# Replacing residues in a minibinder against a Brevibacillus DinB family protein

The target is a DinB family protein from Brevibacillus.

Target sequence: MSTAILNSGKSIRKILVHQLQSLPEEYFNVQPVPFNNTVNWNVGHIIVSLNTFLSLCGIDTIDLPEGYPGLYKMGTKPADWTDAPPSKEELLQYLTSQLNHLSEVAPEALEGALNSPITMGPLQFEQKAELCNFAFVHEAMHASTIASLLKVIKHQESATK

Starting binder sequence: SDPDELTPEEVAYALDLMIAIALKPGGGEKKKRLLFELFNALANGSRAAFEAVKDRAEAFLAQ

Structure prediction before any mutation:
Amino acid sequence: MSTAILNSGKSIRKILVHQLQSLPEEYFNVQPVPFNNTVNWNVGHIIVSLNTFLSLCGIDTIDLPEGYPGLYKMGTKPADWTDAPPSKEELLQYLTSQLNHLSEVAPEALEGALNSPITMGPLQFEQKAELCNFAFVHEAMHASTIASLLKVIKHQESATK
Amino acid sequence: SDPDELTPEEVAYALDLMIAIALKPGGGEKKKRLLFELFNALANGSRAAFEAVKDRAEAFLAQ
């Protein structure tokens, strides 16, 4: 169970990294109508959220720049940013560092109950494996948002050329 | 596209609000109601249901 969860999480991250490596940096900070965020925000949010989920599971995390939660945690948005966000290159470095870190997580680290169970309306998370698996589902949802952003950005780019 | 249907971006945001609210200490019955309302909006894919709860959910996180 735990090995399969970790492999799935690494697979989703590998796909995302590969997709983003080929993406021109200029697309990272475009916010098309009707979106409330950008590729940059979704990538940073994936990074910050995985650290949050792993920490809740009692799993060590990589160090992130101190300002990342203020830019990327749940409830933030690019419209509130006051300075230039991190670059594509910086974000890819942290995505890749987290991928390498997941390879160092022993499957046994996902065994057992959460220290603090999480209740979200009718949803209940009691086991570390459940929450860790949910972290990868959450990443996939934001990766799908990135795909939707890119479809609109590229369509609008074609219409203006 | 259906003007009431949540977009994938809105679904992800609604889920993020639920996670953030669930992790915030305290809140009692207000927290429970917000989480069930957000879940209902997400499960039904309803923009109208989400908009009815969104501002209250955001205000709860800001306290």
């Amino acid at each position: 169970m735990s090995t399969a969860i970790l492999n799935s999480g690494k697979s989703i991250r590998k796909i995302l990294v590969h997709q983003l490596q080929s993406l021109p940096e200029e697309y990272f900070n475009v916010q098309p109508v009707p979106f409330n965020n950008t590729v940059n925000w979704n990538v940073g949010h994936i990074i910050v959220s995985l650290n949050t989920f792993l920490s809740l599971c009692g799993i060590d995390t990589i160090d992130l720049p101190e300002g990342y939660p203020g830019l990327y945690k749940m409830g933030t948005k690019p419209a509130d940013w006051t300075d230039a966000p991190p670059s594509k290159e910086e974000l890819l470095q942290y995505l890749t560092s987290q991928l390498n870190h997941l390879s160092e997580v022993a499957p046994e680290a996902l065994e057992g109950a959460l220290n603090s169970p999480i209740t979200m309306g009718p949803l209940q998370f009691e086991q570390k494996a459940e929450l860790c698996n949910f972290a990868f589902v959450h990443e996939a949802m934001h990766a799908s948002t990135i795909a939707s952003l890119l479809k609109v950005i590229k369509h609008q780019e074609s219409a203006t050329k | 596209s259906d003007p009431d249907e949540l977009t994938p971006e809105e679904v992800a945001y609604a889920l993020d609000l639920m996670i953030a609210i669930a992790l915030k200490p305290g809140g009692g019955e207000k927290k429970k109601r917000l989480l069930f309302e957000l879940f209902n909006a997400l499960a039904n894919g309803s923009r109208a249901a989400f908009e009815a709860v969104k501002d209250r959910a955001e205000a709860f996180l800001a306290q």

All structures and outcomes here are computed predictions, plausible but untested by experiment.

## Round 1

The binder replacement p.Phe36Tyr is predicted to leave binding essentially unchanged. In the binder's second helix, either ring rests against the target's loop residues Gly121 and Pro122, and the added hydroxyl finds no new partner. The starting design remains the baseline, the best design so far.

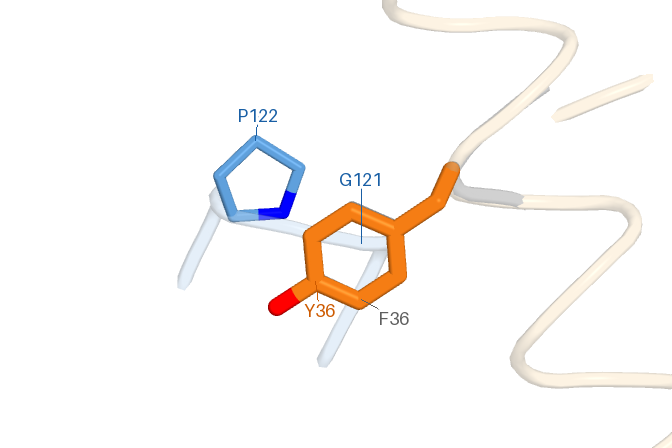
The replacement p.Phe36Tyr beside target Gly121 and Pro122, with the old side chain gray, the new one orange and target residues blue. In every panel, a dashed line is a polar contact in that particular model; the discussion ignores those that don't recur across predictions.

## Round 2

With p.Met18Phe, the modelled interface deteriorates sharply. Met18, in the binder's first helix, lies against target Met120, whereas the variant has no reliable docked position. A flexible methionine may fit where a broad, rigid ring cannot. Met18 stays.

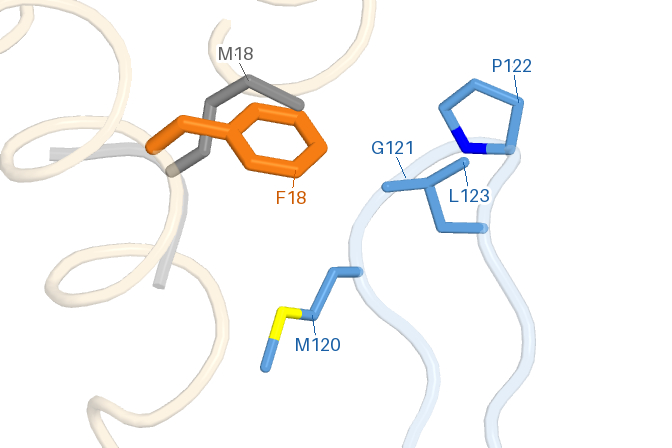
The replacement p.Met18Phe with target Met120, Gly121, Pro122 and Leu123.

## Round 3

The replacement p.Glu9Leu is predicted to weaken binding. Near the start of the first helix, leucine touches target Phe35 and Thr145 just as glutamate does, so the contacts do not explain the loss. The site may prefer a charged or polar tip, and Glu9 is retained.

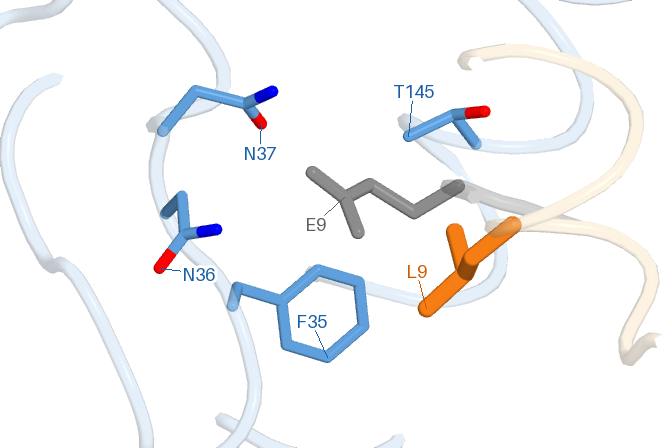
The replacement p.Glu9Leu with target Phe35, Asn36, Asn37 and Thr145.

## Round 4

Introducing p.Val11Arg is predicted to stabilize the complex. Both side chains only graze target Met141, and the gains appear elsewhere along the first helix. Binder Pro8 makes a backbone hydrogen bond to target Thr145 and touches Ser148, while binder Ala12 meets target His142. Arginine may help indirectly, by changing how this end of the helix sits. It joins the baseline.

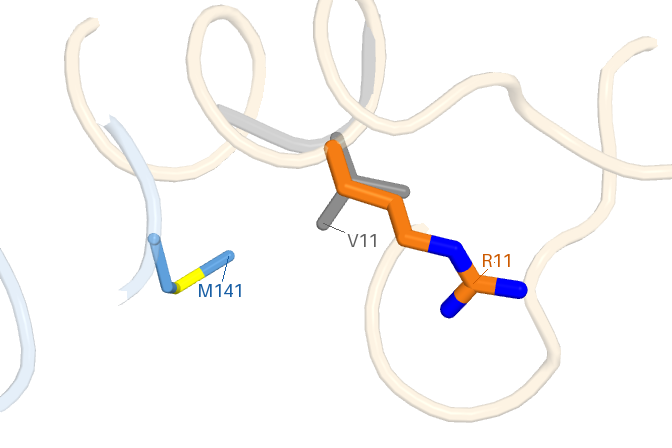
The replacement p.Val11Arg beside target Met141.

## Round 5

When p.Ala12Val and p.Leu23Ile are combined, the modelled interaction gets stronger. In the first helix, Val12 keeps alanine's contact with target His142 and offers more nonpolar surface. Ile23 stays against target Leu56 but loses leucine's contact with Ile118.

Binder Pro8 gives up its recent contacts, and binder Glu9 loses a hydrogen bond to the backbone of target Asn36. These losses leave the gain unexplained, and neither replacement can be credited alone. Both are carried forward.

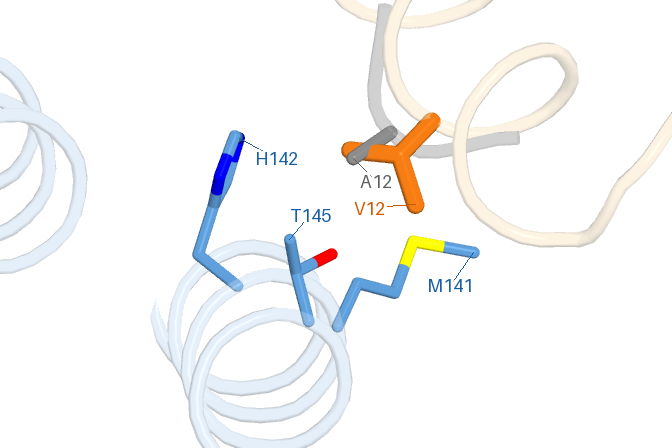
The replacement p.Ala12Val with target Met141, His142 and Thr145.

## Round 6

A variant carrying p.Glu9Tyr, p.Asp16Val and p.Leu17Gly is predicted to bind far more weakly. It has no dependable placement on the target. In the baseline's first helix, Glu9 touches target Phe35 and hydrogen-bonds to Ser148, and Leu17 touches target Met74. Binder Asp16 hydrogen-bonds to target His45, His138 and His142, which valine's side chain cannot do. That loss is a plausible cause, but the effects cannot be separated. All are discarded.

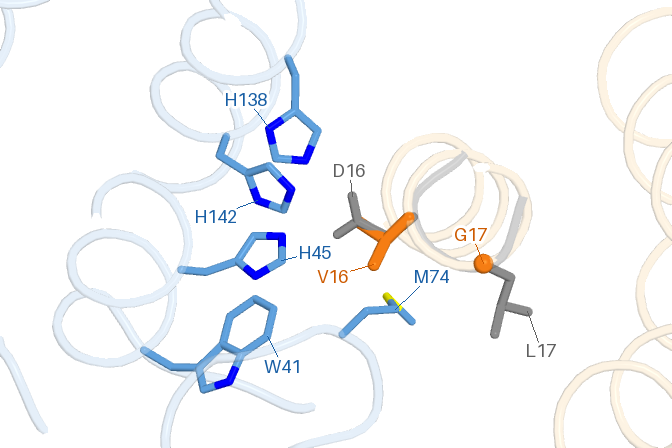
The replacements p.Asp16Val and p.Leu17Gly, overlaid on the earlier design's pose, with target Trp41, His45, Met74, His138 and His142.

## Round 7

The modelled interface improves with p.Ala20Gly. Alanine in the first helix presses against Met74 in a target loop, while glycine only brushes it. Binder Ile19 gains contact with Met74 as binder Tyr13 and Leu17 lose theirs. Glycine usually costs helix stability, but here removing a methyl group may let Met74 settle more favorably against the binder. Gly20 enters the baseline.

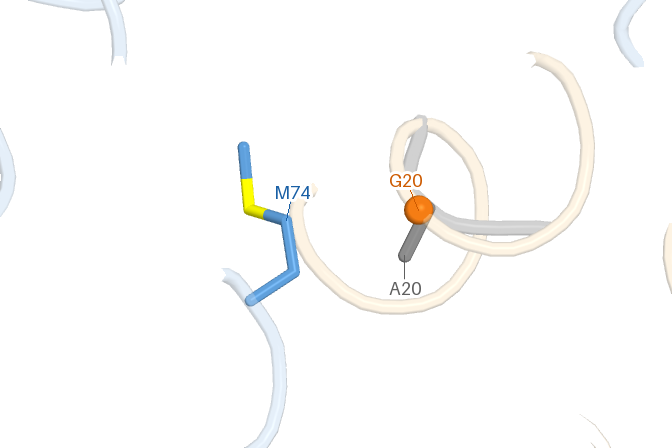
The replacement p.Ala20Gly beside target Met74.

## Round 8

The replacement p.Asp16Arg is predicted to destabilize the complex severely. Aspartate hydrogen-bonds to target His45, His138 and His142 and also touches Met74, but with arginine no credible complex emerges. A short, negatively charged hydrogen-bond acceptor seems well matched to this histidine cluster, and a long, positively charged donor poorly matched. The baseline keeps Asp16.

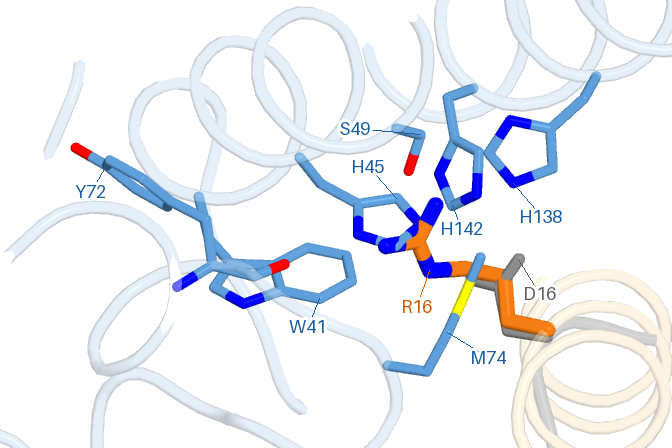
The replacement p.Asp16Arg, overlaid on the earlier design's pose, with target Trp41, His45, Ser49, Tyr72, Met74, His138 and His142.

## Round 9

Together, p.Glu9Phe, p.Asp16Phe and p.Leu35Tyr are predicted to weaken binding greatly. The variant's position on the target is uncertain. Phenylalanine cannot reproduce the hydrogen bonds from binder Glu9 to target Ser148 or from binder Asp16 to the histidines. Tyrosine also adds bulk where Leu35, in the second helix, meets target Met120. Given round 8, losing Asp16 may be enough to explain the result. None is kept.

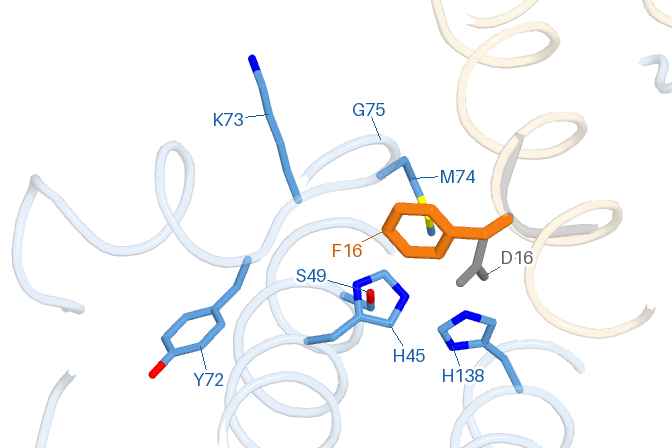
The replacement p.Asp16Phe, overlaid on the earlier design's pose, with target His45, Ser49, Tyr72, Lys73, Met74, Gly75 and His138.

## Round 10

With p.Val12Pro and p.Ile23Ser, the modelled interaction gets much weaker. The baseline sets Val12 against target His142 and Ile23 against target Leu56, whereas the variant has no convincing binding arrangement. Proline lacks the backbone NH that helical hydrogen bonding needs, and serine offers little to a hydrophobic partner. Either could be responsible, and both are dropped.

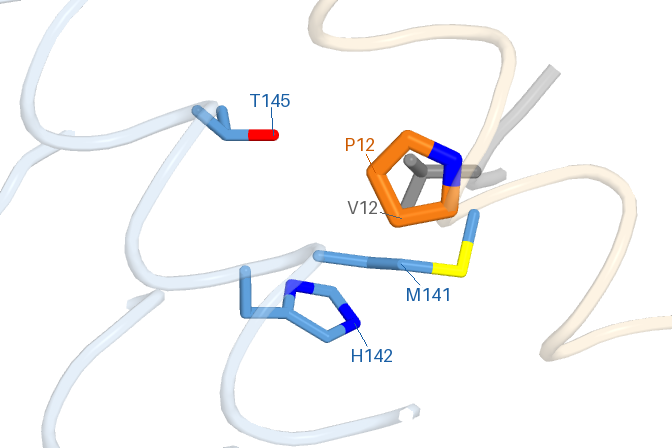
The replacement p.Val12Pro with target Met141, His142 and Thr145.

## Round 11

The pair p.Asp16Tyr and p.Ile19Val is predicted to destabilize the complex greatly. No trustworthy docking results. Tyrosine can hydrogen-bond, but it is probably too bulky to take aspartate's place among the target histidines. Valine shortens a first-helix side chain that reaches target Phe53, Met74, Met120 and Phe134. Its own effect is unknown, and the baseline stands.

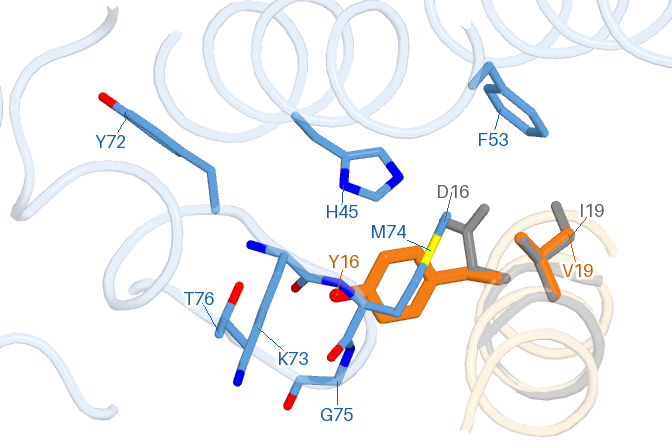
The replacements p.Ile19Val and p.Asp16Tyr, overlaid on the earlier design's pose, with target His45, Phe53, Tyr72, Lys73, Met74, Gly75 and Thr76.

## Round 12

Combining p.Ile19Phe and p.Leu35Tyr makes the modelled interface deteriorate markedly. The binder shifts on the target. Its Phe19 keeps target Met74 and Phe134 but trades Phe53 and Met120 for Leu123 and Met141. Its Tyr35 adds a hydrogen bond to the backbone of target Met120 and reaches Pro122 and Leu123.

Other contacts appear, including a salt bridge from binder Glu58 to target Lys77, but binder Leu15, Asp16 and Met18 lose target Phe134, Met74 and Met120, respectively. The larger rings may displace the first helix, at a cost the new contacts do not repay. Neither is retained.

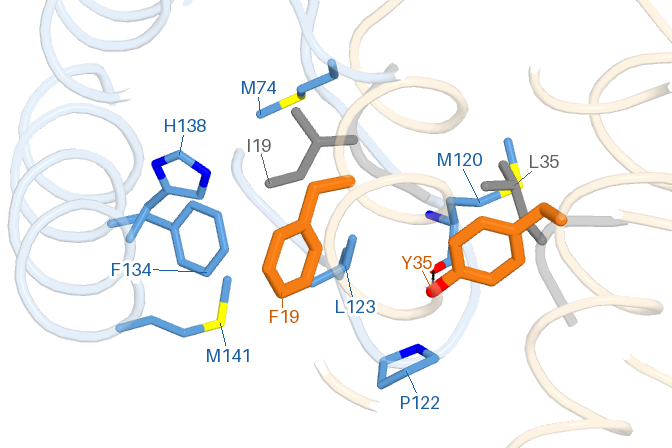
The replacements p.Ile19Phe and p.Leu35Tyr with target Met74, Met120, Pro122, Leu123, Phe134, His138 and Met141.

## Round 13

The design with p.Ile23Leu, p.Leu35Gln and p.Leu61Tyr is predicted to bind more weakly. Binder Leu23 still meets target Leu56, and binder Gln35 still meets target Met120. In the third helix, Tyr61 keeps leucine's contact with target Met74 and adds a hydrogen bond to its backbone. Binder Leu17 regains Met74 while Ile19 loses it. That exchange, or a polar glutamine against methionine, could account for the decline. The baseline is unchanged.

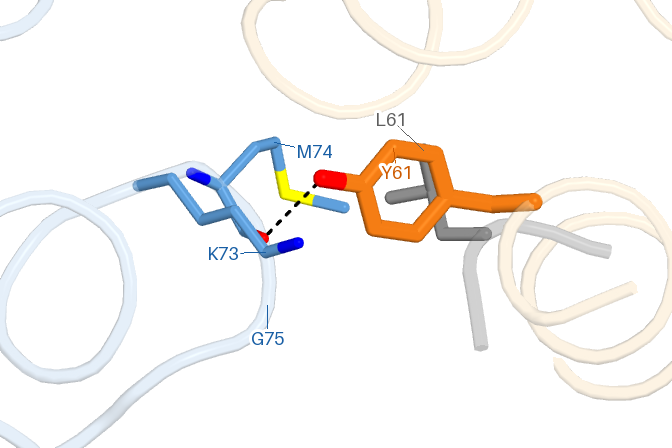
The replacement p.Leu61Tyr with target Lys73, Met74 and Gly75.

## Round 14

On its own, p.Ile23Tyr is predicted to weaken binding drastically. Isoleucine sits against Leu56 on a target helix, but the tyrosine variant cannot be placed with confidence. This spot accommodates leucine and isoleucine, so a large ring with a polar tip probably exceeds the available room. Ile23 stays.

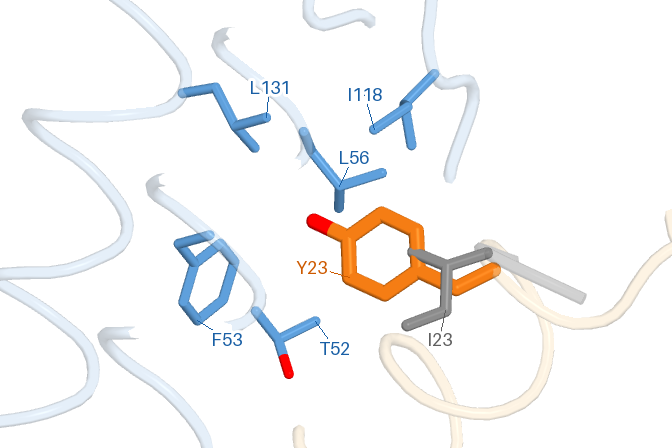
The replacement p.Ile23Tyr with target Thr52, Phe53, Leu56, Ile118 and Leu131.

## Round 15

The modelled interaction gets far weaker with p.Met18Gln, p.Ala22Glu and p.Phe36His. Binder Met18 and Ala22 both lie against target Met120. In their place, Gln18 only skims target Pro122, and Glu22 hydrogen-bonds to the backbone of target Gly121 and Leu123. Binder His36 lacks phenylalanine's steady contact with target Gly121 and Pro122.

Binder Ile19 and Ile23 gain partners, but Glu9, Val12 and Leu15 lose target Ser148, His142 and Phe134, respectively. Polar groups seem a poor trade on this largely hydrophobic patch, though no single replacement can be blamed. All are set aside.

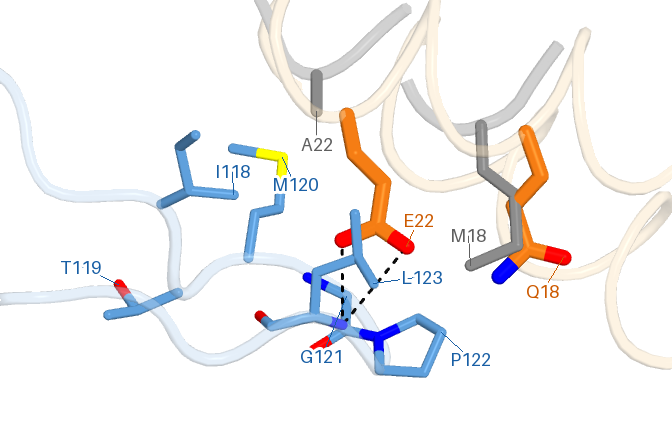
The replacements p.Ala22Glu and p.Met18Gln with target Ile118, Thr119, Met120, Gly121, Pro122 and Leu123.

## Round 16

The combination p.Tyr13Asn, p.Leu35Phe and p.Phe36Tyr is predicted to strengthen binding. In the first helix, Asn13 lightly touches target Asn36, where tyrosine had no steady partner. In the second, Phe35 extends leucine's contact with target Met120 to Pro122 and Leu123, while Tyr36 loses steady contact with the target.

Binder Glu9, Asp16 and Ile23 gain target Pro34, Met141 and Phe53, respectively, although the contacts of Glu9, Val12 and Leu15 lost in round 15 are lost here too. Broader hydrophobic coverage by binder Phe35 is a plausible contributor, but it is not tested alone. All three join the baseline.

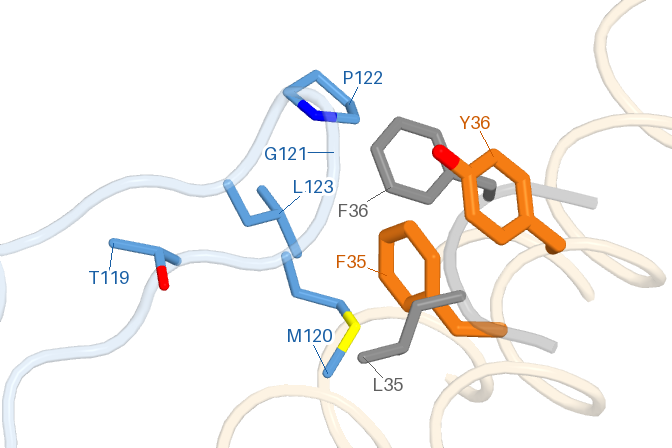
The replacements p.Leu35Phe and p.Phe36Tyr with target Thr119, Met120, Gly121, Pro122 and Leu123.

## Round 17

With p.Asp16Leu, the binder is predicted to bind much more weakly. No well-defined complex remains. Leucine resembles aspartate in shape, but its side chain cannot hydrogen-bond to target His45, His138 and His142. This suggests that the site needs the carboxylate's chemistry as well as a suitable size. Asp16 is retained.

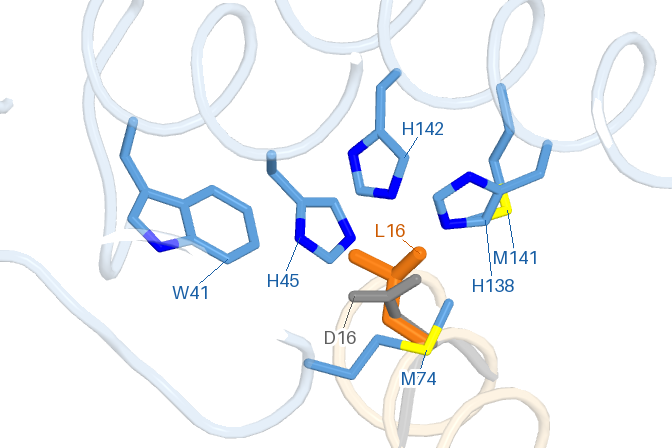
The replacement p.Asp16Leu, overlaid on the earlier design's pose, with target Trp41, His45, Met74, His138, Met141 and His142.

## What the predictions favor

The best design comes from round 16 and carries p.Val11Arg, p.Ala12Val, p.Tyr13Asn, p.Ala20Gly, p.Leu23Ile, p.Leu35Phe and p.Phe36Tyr. It is predicted to bind far more tightly than the starting design, with a confidently modelled interface.

Final binder sequence: SDPDELTPEERVNALDLMIGIAIKPGGGEKKKRLFYELFNALANGSRAAFEAVKDRAEAFLAQ

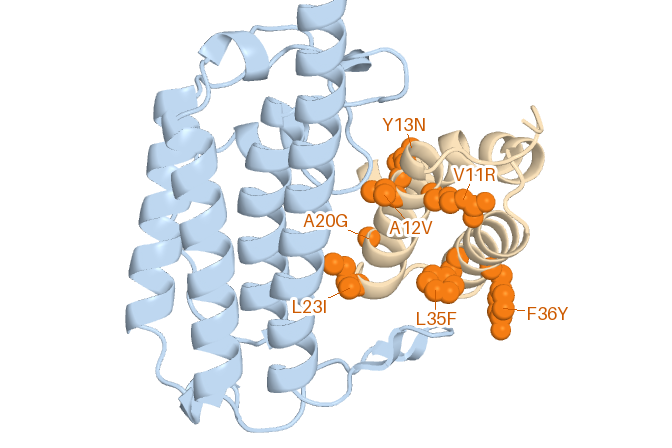
The whole final complex, with the target pale blue, the binder pale orange and side chains that differ from the start as orange spheres.

Above all, the predictions favor aspartate at binder position 16, hydrogen-bonded to target His45, His138 and His142. Every variant that replaces it fares far worse. Around it they favor aliphatic side chains: binder Leu15 against target Met141, Ile19 against target Met74 and Phe134, and Ile23 against target Phe53, Leu56, Met74 and Ile118. Glycine at position 20 appears to leave useful room for target Met74.

The target's stretch from Met120 to Leu123 appears to prefer nonpolar cover, supplied by binder Ala22, Phe35 and Phe39. At the edges, binder Glu9 meets target Pro34 and Phe35, binder Glu58 pairs with target Lys77, and binder Leu61 rests on target Met74 and Gly75. Arginine at position 11 is favored despite making little direct contact.

The predictions argue against leucine at binder position 9, phenylalanine at 18 and tyrosine at 23. Less certainly, since they occur only in combinations, they discourage proline at 12, a ring at 19 and polar side chains facing target Met120, even those that add hydrogen bonds.